A tryptophan on a loop was the most distinctive residue of the site, offering its broad indole ring to the binder. The target was a serine hydrolase from Streptosporangiaceae, possibly a single domain of it, and the binder was a helical minibinder of 63 residues. All structures and binding outcomes described here were computed, and none was measured.

Target sequence: MQSTMLCQGDHVVSKSIQKLFADASCDGWLCVLDIDGTAEVHVGGDDLVVAASVFKVAIAVEVFRQADAGHFDLQDRVRIRPNARTVGPTGFSTFADEVDASIRDLTRMMLVVSDNAATDILIDRVGLDRVRATLTELGLKVTAIPFSLQGMLDSIGQDARFTDWAELTHATATARSADESQELQERLWSSRAMQPEHAIRTTAREMARLLRLIWRDEAGPAEACAQVRHLMAQQVTKNRLAMGFQRDVRVAAKSGSLFGVIRNEIGVLERTDGRRYAAAVFTRAHRPWINENEINTVIGTAAALAIDQINRKAPGAEAP

Starting design: MGRLAYAVFAPFYEDDDAIEAVKSEEALEELQEVLRESVERGEGTPQQLQRAFHDAAREQMAR

Predicted complex (target, then binder):
């Protein structure tokens, strides 16, 4: 059977990808799809993974779907006060003063710099129940966003035996004991937000499929999909998927990171000849804050290996 | 050891350089003192503590 011989090459590339992750001291999950064909390569593509900020692509899809349906105008303004912002390393999360911004610009900050304050404002506007319904409609059955980012942080605080994230951060800032620090660390990395079954969660295959839907104008109205693609093309960080490719490949992507163990990126790689691949790569470092640059690079290298294998599976071509 | 400070005050950090600046126990103790003083001044929200952490870590990078 011809498909049996093609599956043989999949085992070889899958082992190579697994070795890349193992050599970087992380676990890894991957799915890469030919957007305009049927070929795919995966490593644990149906396993539940912690999504981290990768989930923001689903929020953006819902924002532009609702705007297109007339539920609000993208120019509608939101006042962003300093003491109501979800903490994060970028964007409005880091601003000192009050800001007034449009829904359009909040969505841009969410995707381009992973702005957590913008994300939670948009979640409030569109509703997590509505996002869940859209994901189900699009055939994403296991992807789930059970809380906002502030809700996630508060759940981590609760799992660490505090009322919420604010109480945890306050207590940690004033603490003087190293022994309490060790027990607290164990609770943080074992919190429900870090458990795939309870986290903001997805699979590599579902994220690759969502990207295909967006790039084929099938995740919603064509204009909504185009706006998601436009913003993903402008992500400022280029240290993951892009690391596996040369100038002949354009990358539109969204990264995700959490607690120094989760390092993810999903995106579309488009060659100058028009071939398009959806790649979703998830990693979990074996220890916090190890091998960041190596893991970031491996994300791109793994995607490149998978794409090379897909090219070998093209009609009329067999890989050795 | 210092992994707790990073987890609590920089949970989404993606920059090795800032983390590398705060790798000794002495550097971490200095950072915690800055954070404790921030709380004592009434500047103890998660955003305020994140900013104080990042500013102090940047100062340690300059050493």
């Amino acid at each position: 059977m011809q498909s049996t011989m093609l599956c043989q090459g999949d085992h070889v590339v899958s082992k190579s990808i697994q070795k890349l992750f193992a050599d970087a001291s992380c676990d890894g999950w991957l799915c890469v799809l030919d957007i305009d064909g049927t070929a795919e390569v995966h490593v644990g593509g149906d396993d539940l993974v912690v999504a981290a900020s990768v989930f923001k692509v689903a929020i953006a899809v819902e924002v532009f779907r609702q705007a297109d349906a007339g539920h609000f105008d993208l120019q509608d303004r939101v006042r962003i006060r300093p003491n109501a912002r979800t903490v994060g390393p970028t964007g409005f999360s880091t601003f000192a003063d009050e800001v007034d911004a449009s829904i359009r610009d909040l969505t841009r900050m969410m995707l381009v710099v992973s702005d957590n304050a913008a994300t939670d404002i948009l979640i409030d506007r569109v509703g997590l129940d509505r996002v869940r319904a859209t994901l189900t409609e699009l055939g994403l059955k296991v992807t789930a966003i059970p809380f906002s980012l502030q809700g996630m942080l508060d759940s981590i605080g609760q799992d660490a035996r505090f009322t919420d994230w604010a109480e945890l951060t306050h207590a940690t800032a004033t603490a003087r004991s190293a022994d309490e620090s060790q027990e607290l660390q164990e609770r943080l990395w074992s919190s429900r937000a870090m458990q795939p079954e309870h986290a903001i969660r997805t699979t590599a295959r579902e994220m690759a499929r969502l990207l295909r839907l967006i790039w084929r104008d099938e995740a919603g109205p064509a204009e909504a999909c185009a706006q998601v693609r436009h913003l993903m093309a402008q992500q400022v960080t280029k240290n993951r998927l892009a690391m596996g490719f040369q100038r002949d490949v354009r990358v539109a992507a969204k990264s995700g990171s959490l607690f120094g163990v989760i390092r993810n990126e999903i995106g579309v790689l488009e060659r100058t000849d028009g071939r398009r691949y959806a790649a979703a790569v998830f990693t979990r470092a074996h220890r916090p804050w190890i091998n960041e640059n190596e893991i970031n690079t491996v994300i791109g290298t793994a995607a490149a290996l998978a794409i090379d294998q897909i090219n070998r599976k093209a009609p009329g071509a067999e890989a050795p | 050891m210092g992994r707790l400070a990073y987890a609590v005050f920089a949970p989404f950090y993606e920059d090795d350089d800032a983390i590398e600046a705060v790798k000794s126990e002495e550097a971490l103790e200095e950072l915690q003192e800055v954070l404790r003083e921030s709380v004592e001044r009434g500047e103890g929200t998660p955003q305020q503590l994140q900013r104080a952490f990042h500013d102090a870590a940047r100062e340690q990078m300059a050493r």

At the start, that tryptophan, Trp289, lay against binder Arg3, Tyr6 and Ile19. The binder's first, third and fourth helices met a largely helical stretch of the target from Trp165 to Trp189, while the loop after its first helix reached target Pro89 and Ser257 to Phe259. Each variant was made from the best design so far and compared with it.

## Variant 1: M1T

M1T left predicted binding about the same. Binder Met1 had only grazed target Ser181 and Gln185, and threonine made no lasting contact, so there was probably little to lose. Binder Glu14 gained a hydrogen bond to target Ser255 without evident benefit, and the starting design was kept.

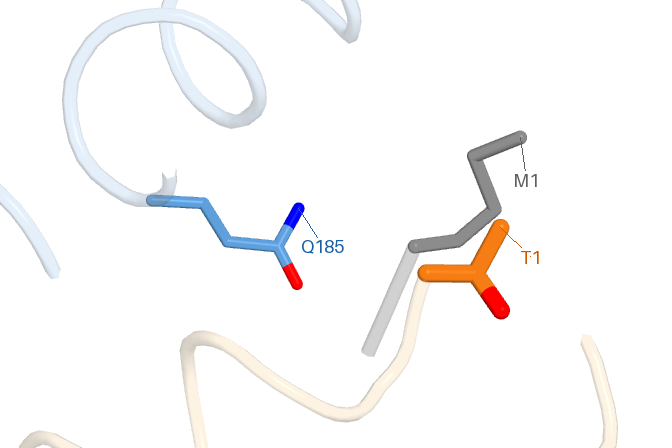
M1T near target Gln185, with the old side chain in gray, the new one in orange and the target in blue. Dashes in these pictures mark polar contacts in a single prediction; only those that persist from model to model count as bonds in the text.

## Variant 2: M1Q+R36L

With M1Q+R36L, predicted binding was essentially unchanged. Binder Arg36 had rested against target Arg176, close to a like charge, whereas Leu36 lay against target Thr174. Binder Gln1 only brushed target Gln185. Removing the apparent repulsion brought no net gain in this pair, and neither substitution was kept.

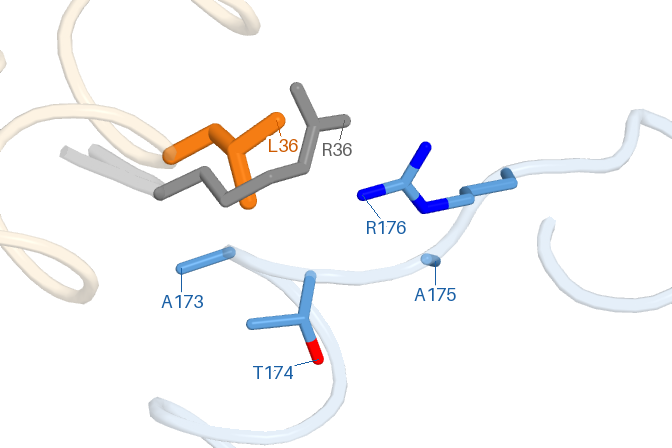
R36L beside target Ala173, Thr174, Ala175 and Arg176.

## Variant 3: L4E+Q50Y

L4E+Q50Y was expected to be a far weaker binder and was dropped. Binder Leu4 had sat among target Thr172, Ser181, Leu184 and Gln185, while binder Gln50 had touched target Val87 and hydrogen-bonded to the Gly88 backbone. The variant could not be placed reliably on the target. A charge in a partly nonpolar patch or a bulky ring against the loop could have been responsible.

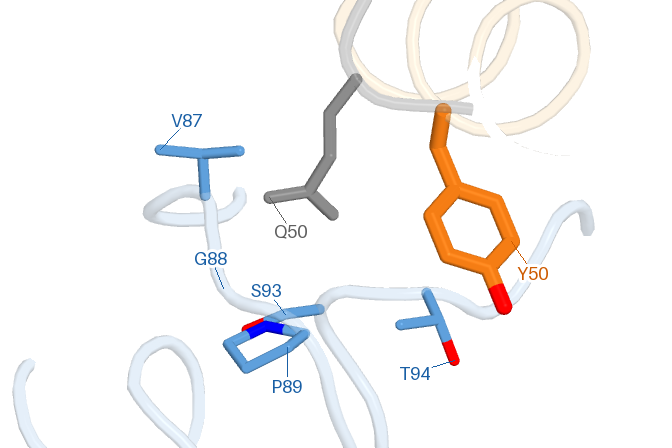
Q50Y laid onto the earlier design's pose, near target Val87, Gly88 and Pro89.

## Variant 4: F12S+L49H

Predicted binding was far weaker for F12S+L49H, which was discarded. In the binder's loop, Phe12 had nestled among target Pro89, Asn116, Met152, Leu153 and Leu258. Leu49, on the binder's fourth helix, had covered target Thr169 and Ala173. No dependable pose emerged, but both substitutions put polar groups where hydrophobic side chains had been, a plausible cause of the loss.

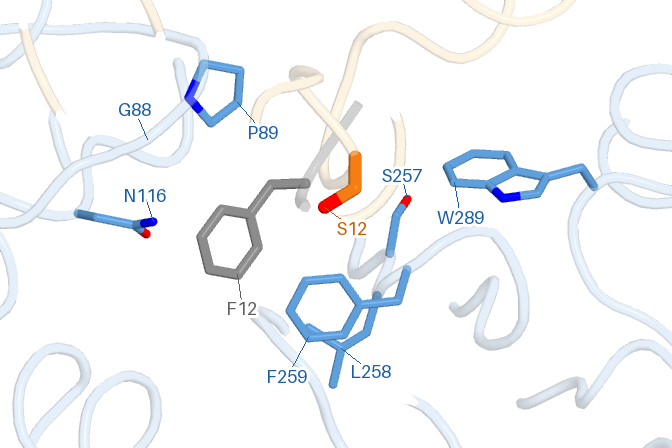
F12S with target Pro89, Asn116, Leu258 and Phe259.

## Variant 5: D15I+L49K

D15I+L49K made predicted binding much weaker and was not kept. Binder Asp15 had been only marginally in touch with target Glu292, and the variant's placement was too uncertain to read new contacts. Lysine may have been poorly suited to the surface at target Thr169 and Ala173, though an effect of isoleucine on the binder's loop could not be excluded.

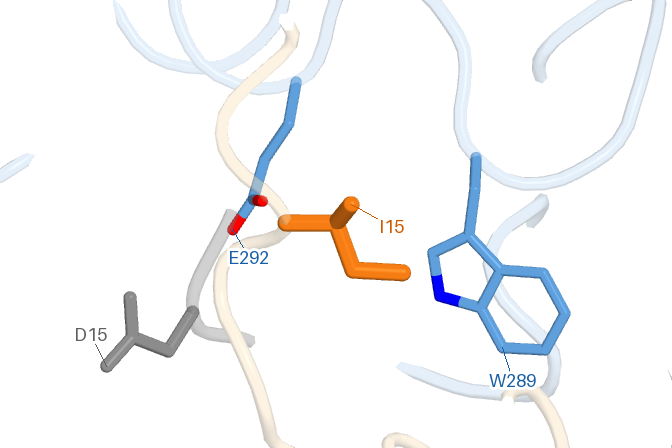
D15I superimposed on the earlier design's pose, near target Trp289 and Glu292.

## Variant 6: F9L+D15K

F9L+D15K was expected to be a weaker binder and was set aside. Phe9, on the binder's first helix, had rested on target Thr169, Thr172 and Ala173, whereas Leu9 held no consistent contact. Binder Lys15 skimmed target Glu292 as aspartate had, forming no salt bridge. Losing the reach of the aromatic ring seemed the likelier cause, although it was not tested alone.

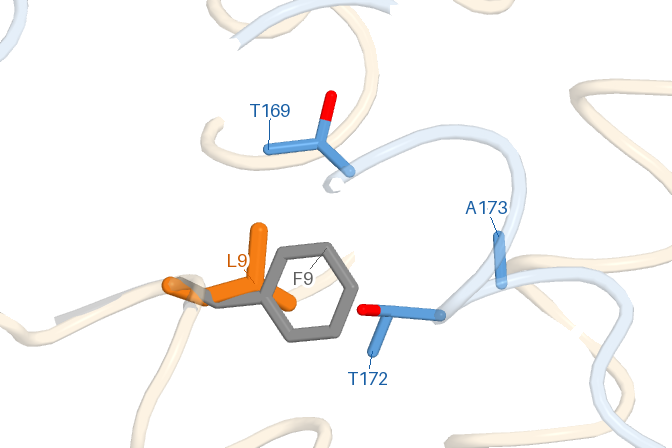
F9L opposite target Thr169, Thr172 and Ala173.

## Variant 7: E14K+V39A

For E14K+V39A, predicted binding was weaker, and the starting design stayed. Binder Glu14 had hydrogen-bonded to target Ser257, but lysine, whose side chain cannot accept such a bond, hardly reached it. On the binder's third helix, shortening Val39 loosened its contact with target His170 and Thr174. Either loss could have mattered.

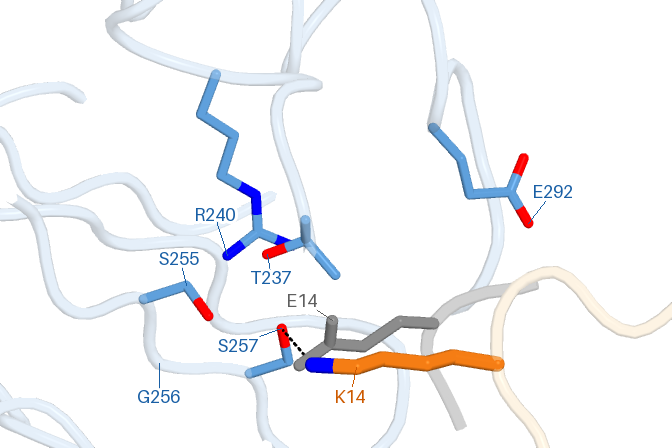
E14K near target Arg240, Ser255 and Ser257.

## Variant 8: L4A+R36G

L4A+R36G made no appreciable difference to predicted binding and was not carried forward. Binder Ala4 retained only target Gln185 from the leucine's patch. Binder Gly36 no longer placed a charge beside target Arg176. The leucine's bulk appeared dispensable, unless its loss was offset by relief of that repulsion.

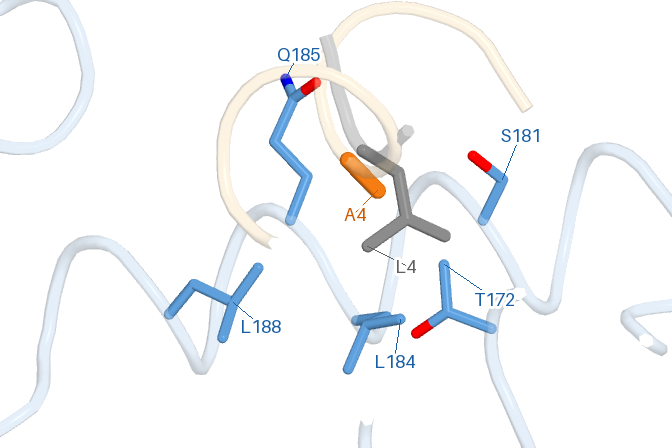
L4A among target Thr172, Ser181, Leu184 and Gln185.

## Variant 9: L49V

The single substitution L49V weakened predicted binding and was rejected. Valine still touched target Thr169 and Ala173, but it is shorter than leucine and less favorable in a helix, so the fit may have suffered. Elsewhere, binder Lys23 gained a salt bridge with target Glu292, while binder Arg3, Ala7 and Val8 lost contact with target Trp289, Phe259 and Thr169, respectively.

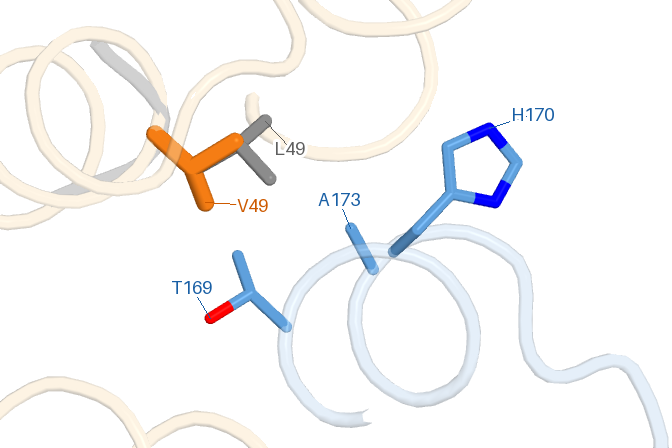
L49V facing target Thr169, His170 and Ala173.

## Variant 10: M1S+P11A

M1S+P11A was expected to be a stronger binder and became the best design so far. Binder Ser1 made a backbone hydrogen bond to target Ser181. Binder Ala11 preserved the proline's packing and backbone-to-backbone hydrogen bond with target Phe259, and binder Glu14 gained a bond to target Ser255. The new terminal bond or a less constrained loop may have helped. The contacts lost with L49V disappeared here too, making them an unlikely explanation for that earlier result.

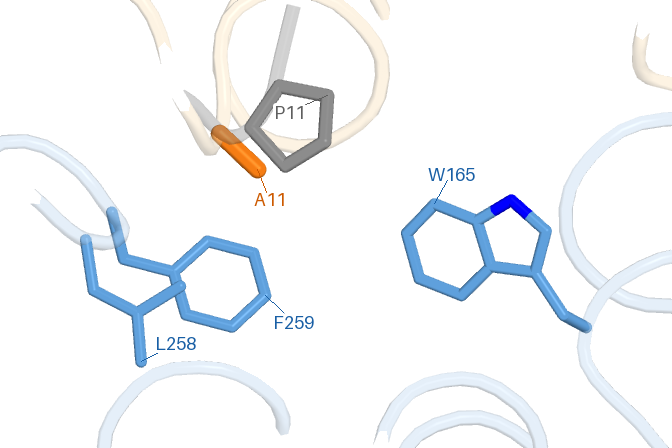
P11A beside target Trp165, Leu258 and Phe259.

## Variant 11: Q60R

Predicted binding was stronger with Q60R, which was carried forward alongside M1S+P11A. Neither glutamine nor arginine at this position on the binder's fourth helix held a contact with the target. Binder Pro46 gained packing against target Trp165, but the contacts offered no direct explanation for the improvement.

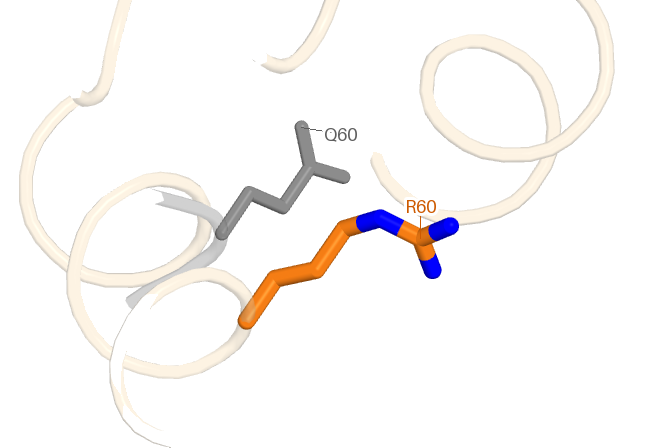
Q60R, with no target residue near enough to be drawn.

## Variant 12: S38A

S38A gave weaker predicted binding and was dropped. Neither side chain engaged the target from the binder's third helix. Farther away, binder Asp15 lost the hydrogen bonds it had by then formed with target Asn239 and Asn296, and binder Glu14 and Asp16 took up those partners. The effect was presumably indirect, and its cause remained unclear.

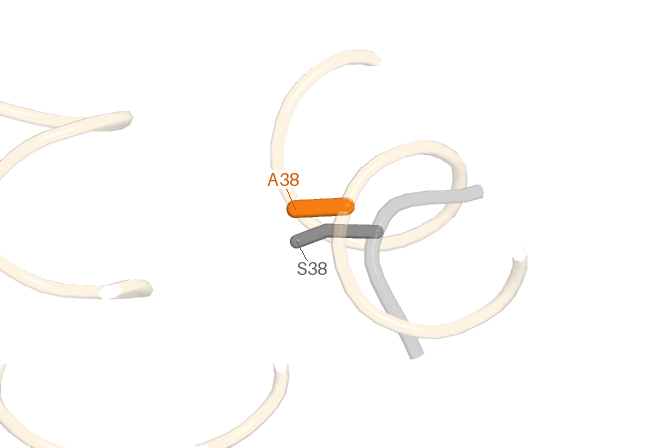
S38A, with no target residue within drawing distance.

## Variant 13: F12I

With F12I alone, the design was expected to be a far weaker binder, so phenylalanine stayed. Its ring had contacted target Pro89, Met152, Leu153 and Leu258, while isoleucine reached only Val87. Binder Glu14 also lost its hydrogen bonds to target Ser255 and Ser257. Hydrophobicity was apparently insufficient: the long, flat ring probably both filled the pocket and positioned the surrounding binder loop.

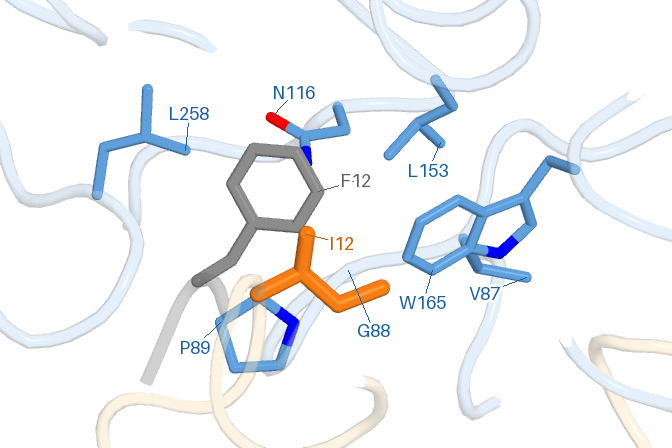
F12I among target Val87, Pro89, Leu153 and Leu258.

## Variant 14: A11T+V39F

Predicted binding was much weaker after A11T+V39F, and both were discarded. Binder Thr11 kept the backbone bond and packing with target Phe259, and binder Phe39 still lay against target His170 and Thr174, so the local contacts did not explain the drop. Added bulk may have shifted the binder, since its Asp15 lost bonds to target Asn239 and Asn296 and its Lys23 left target Trp289.

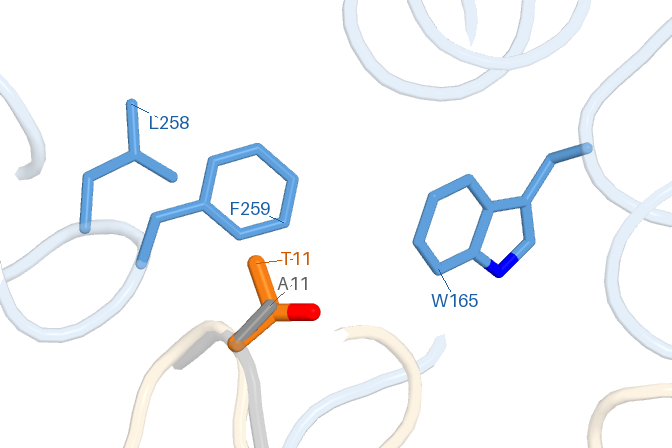
A11T next to target Trp165, Leu258 and Phe259.

## Variant 15: Y6L+A56F

Y6L+A56F strengthened predicted binding and became the best design so far. Binder Leu6 lay against target Trp289 as tyrosine had, and binder position 56 stayed clear of the target. Binder Ile19 regained contact with that tryptophan, and binder Asp16 replaced Asp15 as the partner of target Asn296. Leucine may have let its neighbors settle around the indole, or Phe56 may have firmed up the binder's fold, but neither was tested separately.

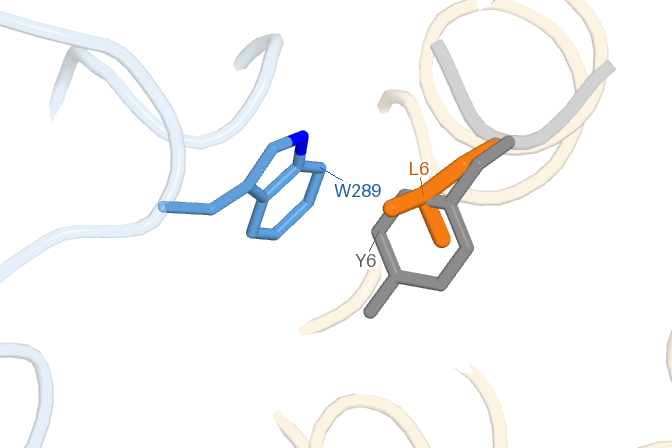
Y6L against target Trp289.

## Variant 16: L35I+P46V

L35I+P46V was expected to bind about as well as the best design so far and was not adopted. Binder Ile35 maintained the leucine's contact with target Ala173. Binder Val46 reached target Val87 and Thr169 as well as Ala166, while binder Leu4 lost touch with target Ser181 and Gln185. These nonpolar replacements seemed to redistribute packing without improving it.

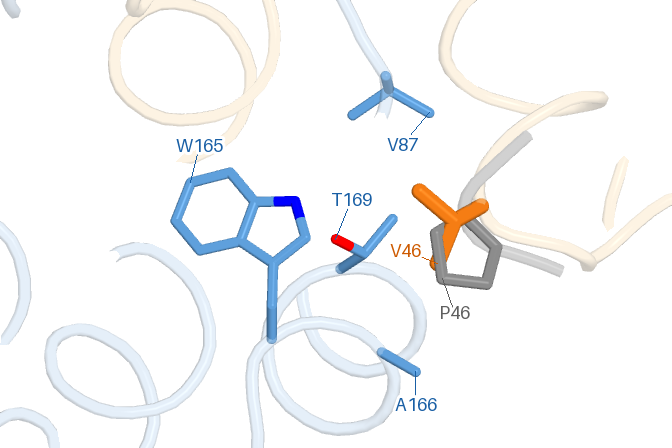
P46V near target Val87, Trp165, Ala166 and Thr169.

## Variant 17: R3D+L35R

For R3D+L35R, predicted binding was far weaker, and the pair was rejected. Binder Arg3 had only grazed target Gln185, whereas binder Leu35 had rested on target Ala173. A long, charged arginine would plausibly fit poorly against that methyl group, but the variant had no trustworthy bound arrangement, and the charge reversal at position 3 might also have contributed.

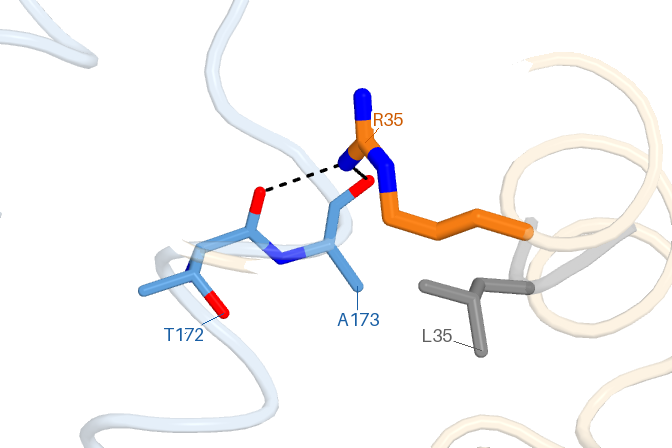
L35R beside target Thr172 and Ala173.

## The resulting design

The best design overall was variant 15, carrying M1S+Y6L+P11A+A56F+Q60R. It was expected to be a far stronger binder than the starting design, and its interface was predicted with confidence.

Final sequence: SGRLALAVFAAFYEDDDAIEAVKSEEALEELQEVLRESVERGEGTPQQLQRAFHDFARERMAR

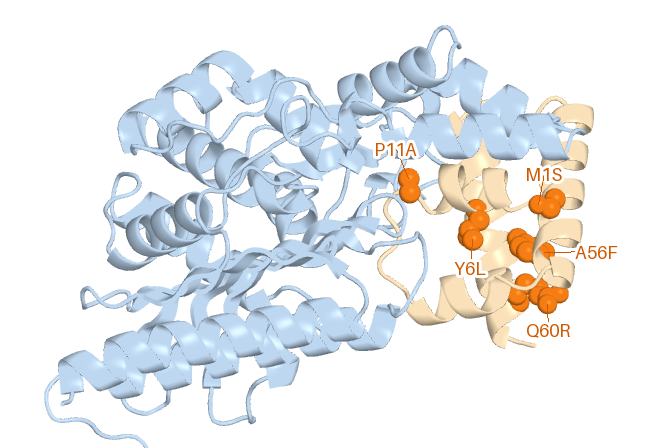
The whole final complex, with the target in pale blue, the binder in pale orange and side chains that differ from the start as orange spheres.

The predictions most clearly favored phenylalanine at binder position 12, in the pocket formed by target Pro89, Met152, Leu153 and Leu258, and leucine at binder position 49, over target Thr169 and Ala173. Even the hydrophobic replacements tried weakened predicted binding at both. Paired substitutions suggested, less firmly, an aromatic ring at binder position 9 and medium-sized aliphatic side chains at 35 and 39, along the target surface from Thr169 to Thr174.

In the binder's loop, the favored design had a small Ala11, whose backbone bonded to target Phe259, and an acidic Glu14, which bonded to target Ser255 and Ser257 and formed a salt bridge with Arg240. Nonpolar binder Leu6, Ala10 and Ile19 gathered around target Trp289. Binder Asp16 and Lys23 paired with target Arg263 and Glu292, respectively, though neither was varied.

The changes to avoid, on these predictions, were shrinking the hydrophobic anchors at binder positions 9, 12 and 49, putting charge at 4, 35 or 49, reversing the charge at 14, and adding bulk at 11 and 39 together, with most of that evidence coming from pairs. The predictions favored keeping the anchors intact while adjusting their neighbors and positions outside the interface.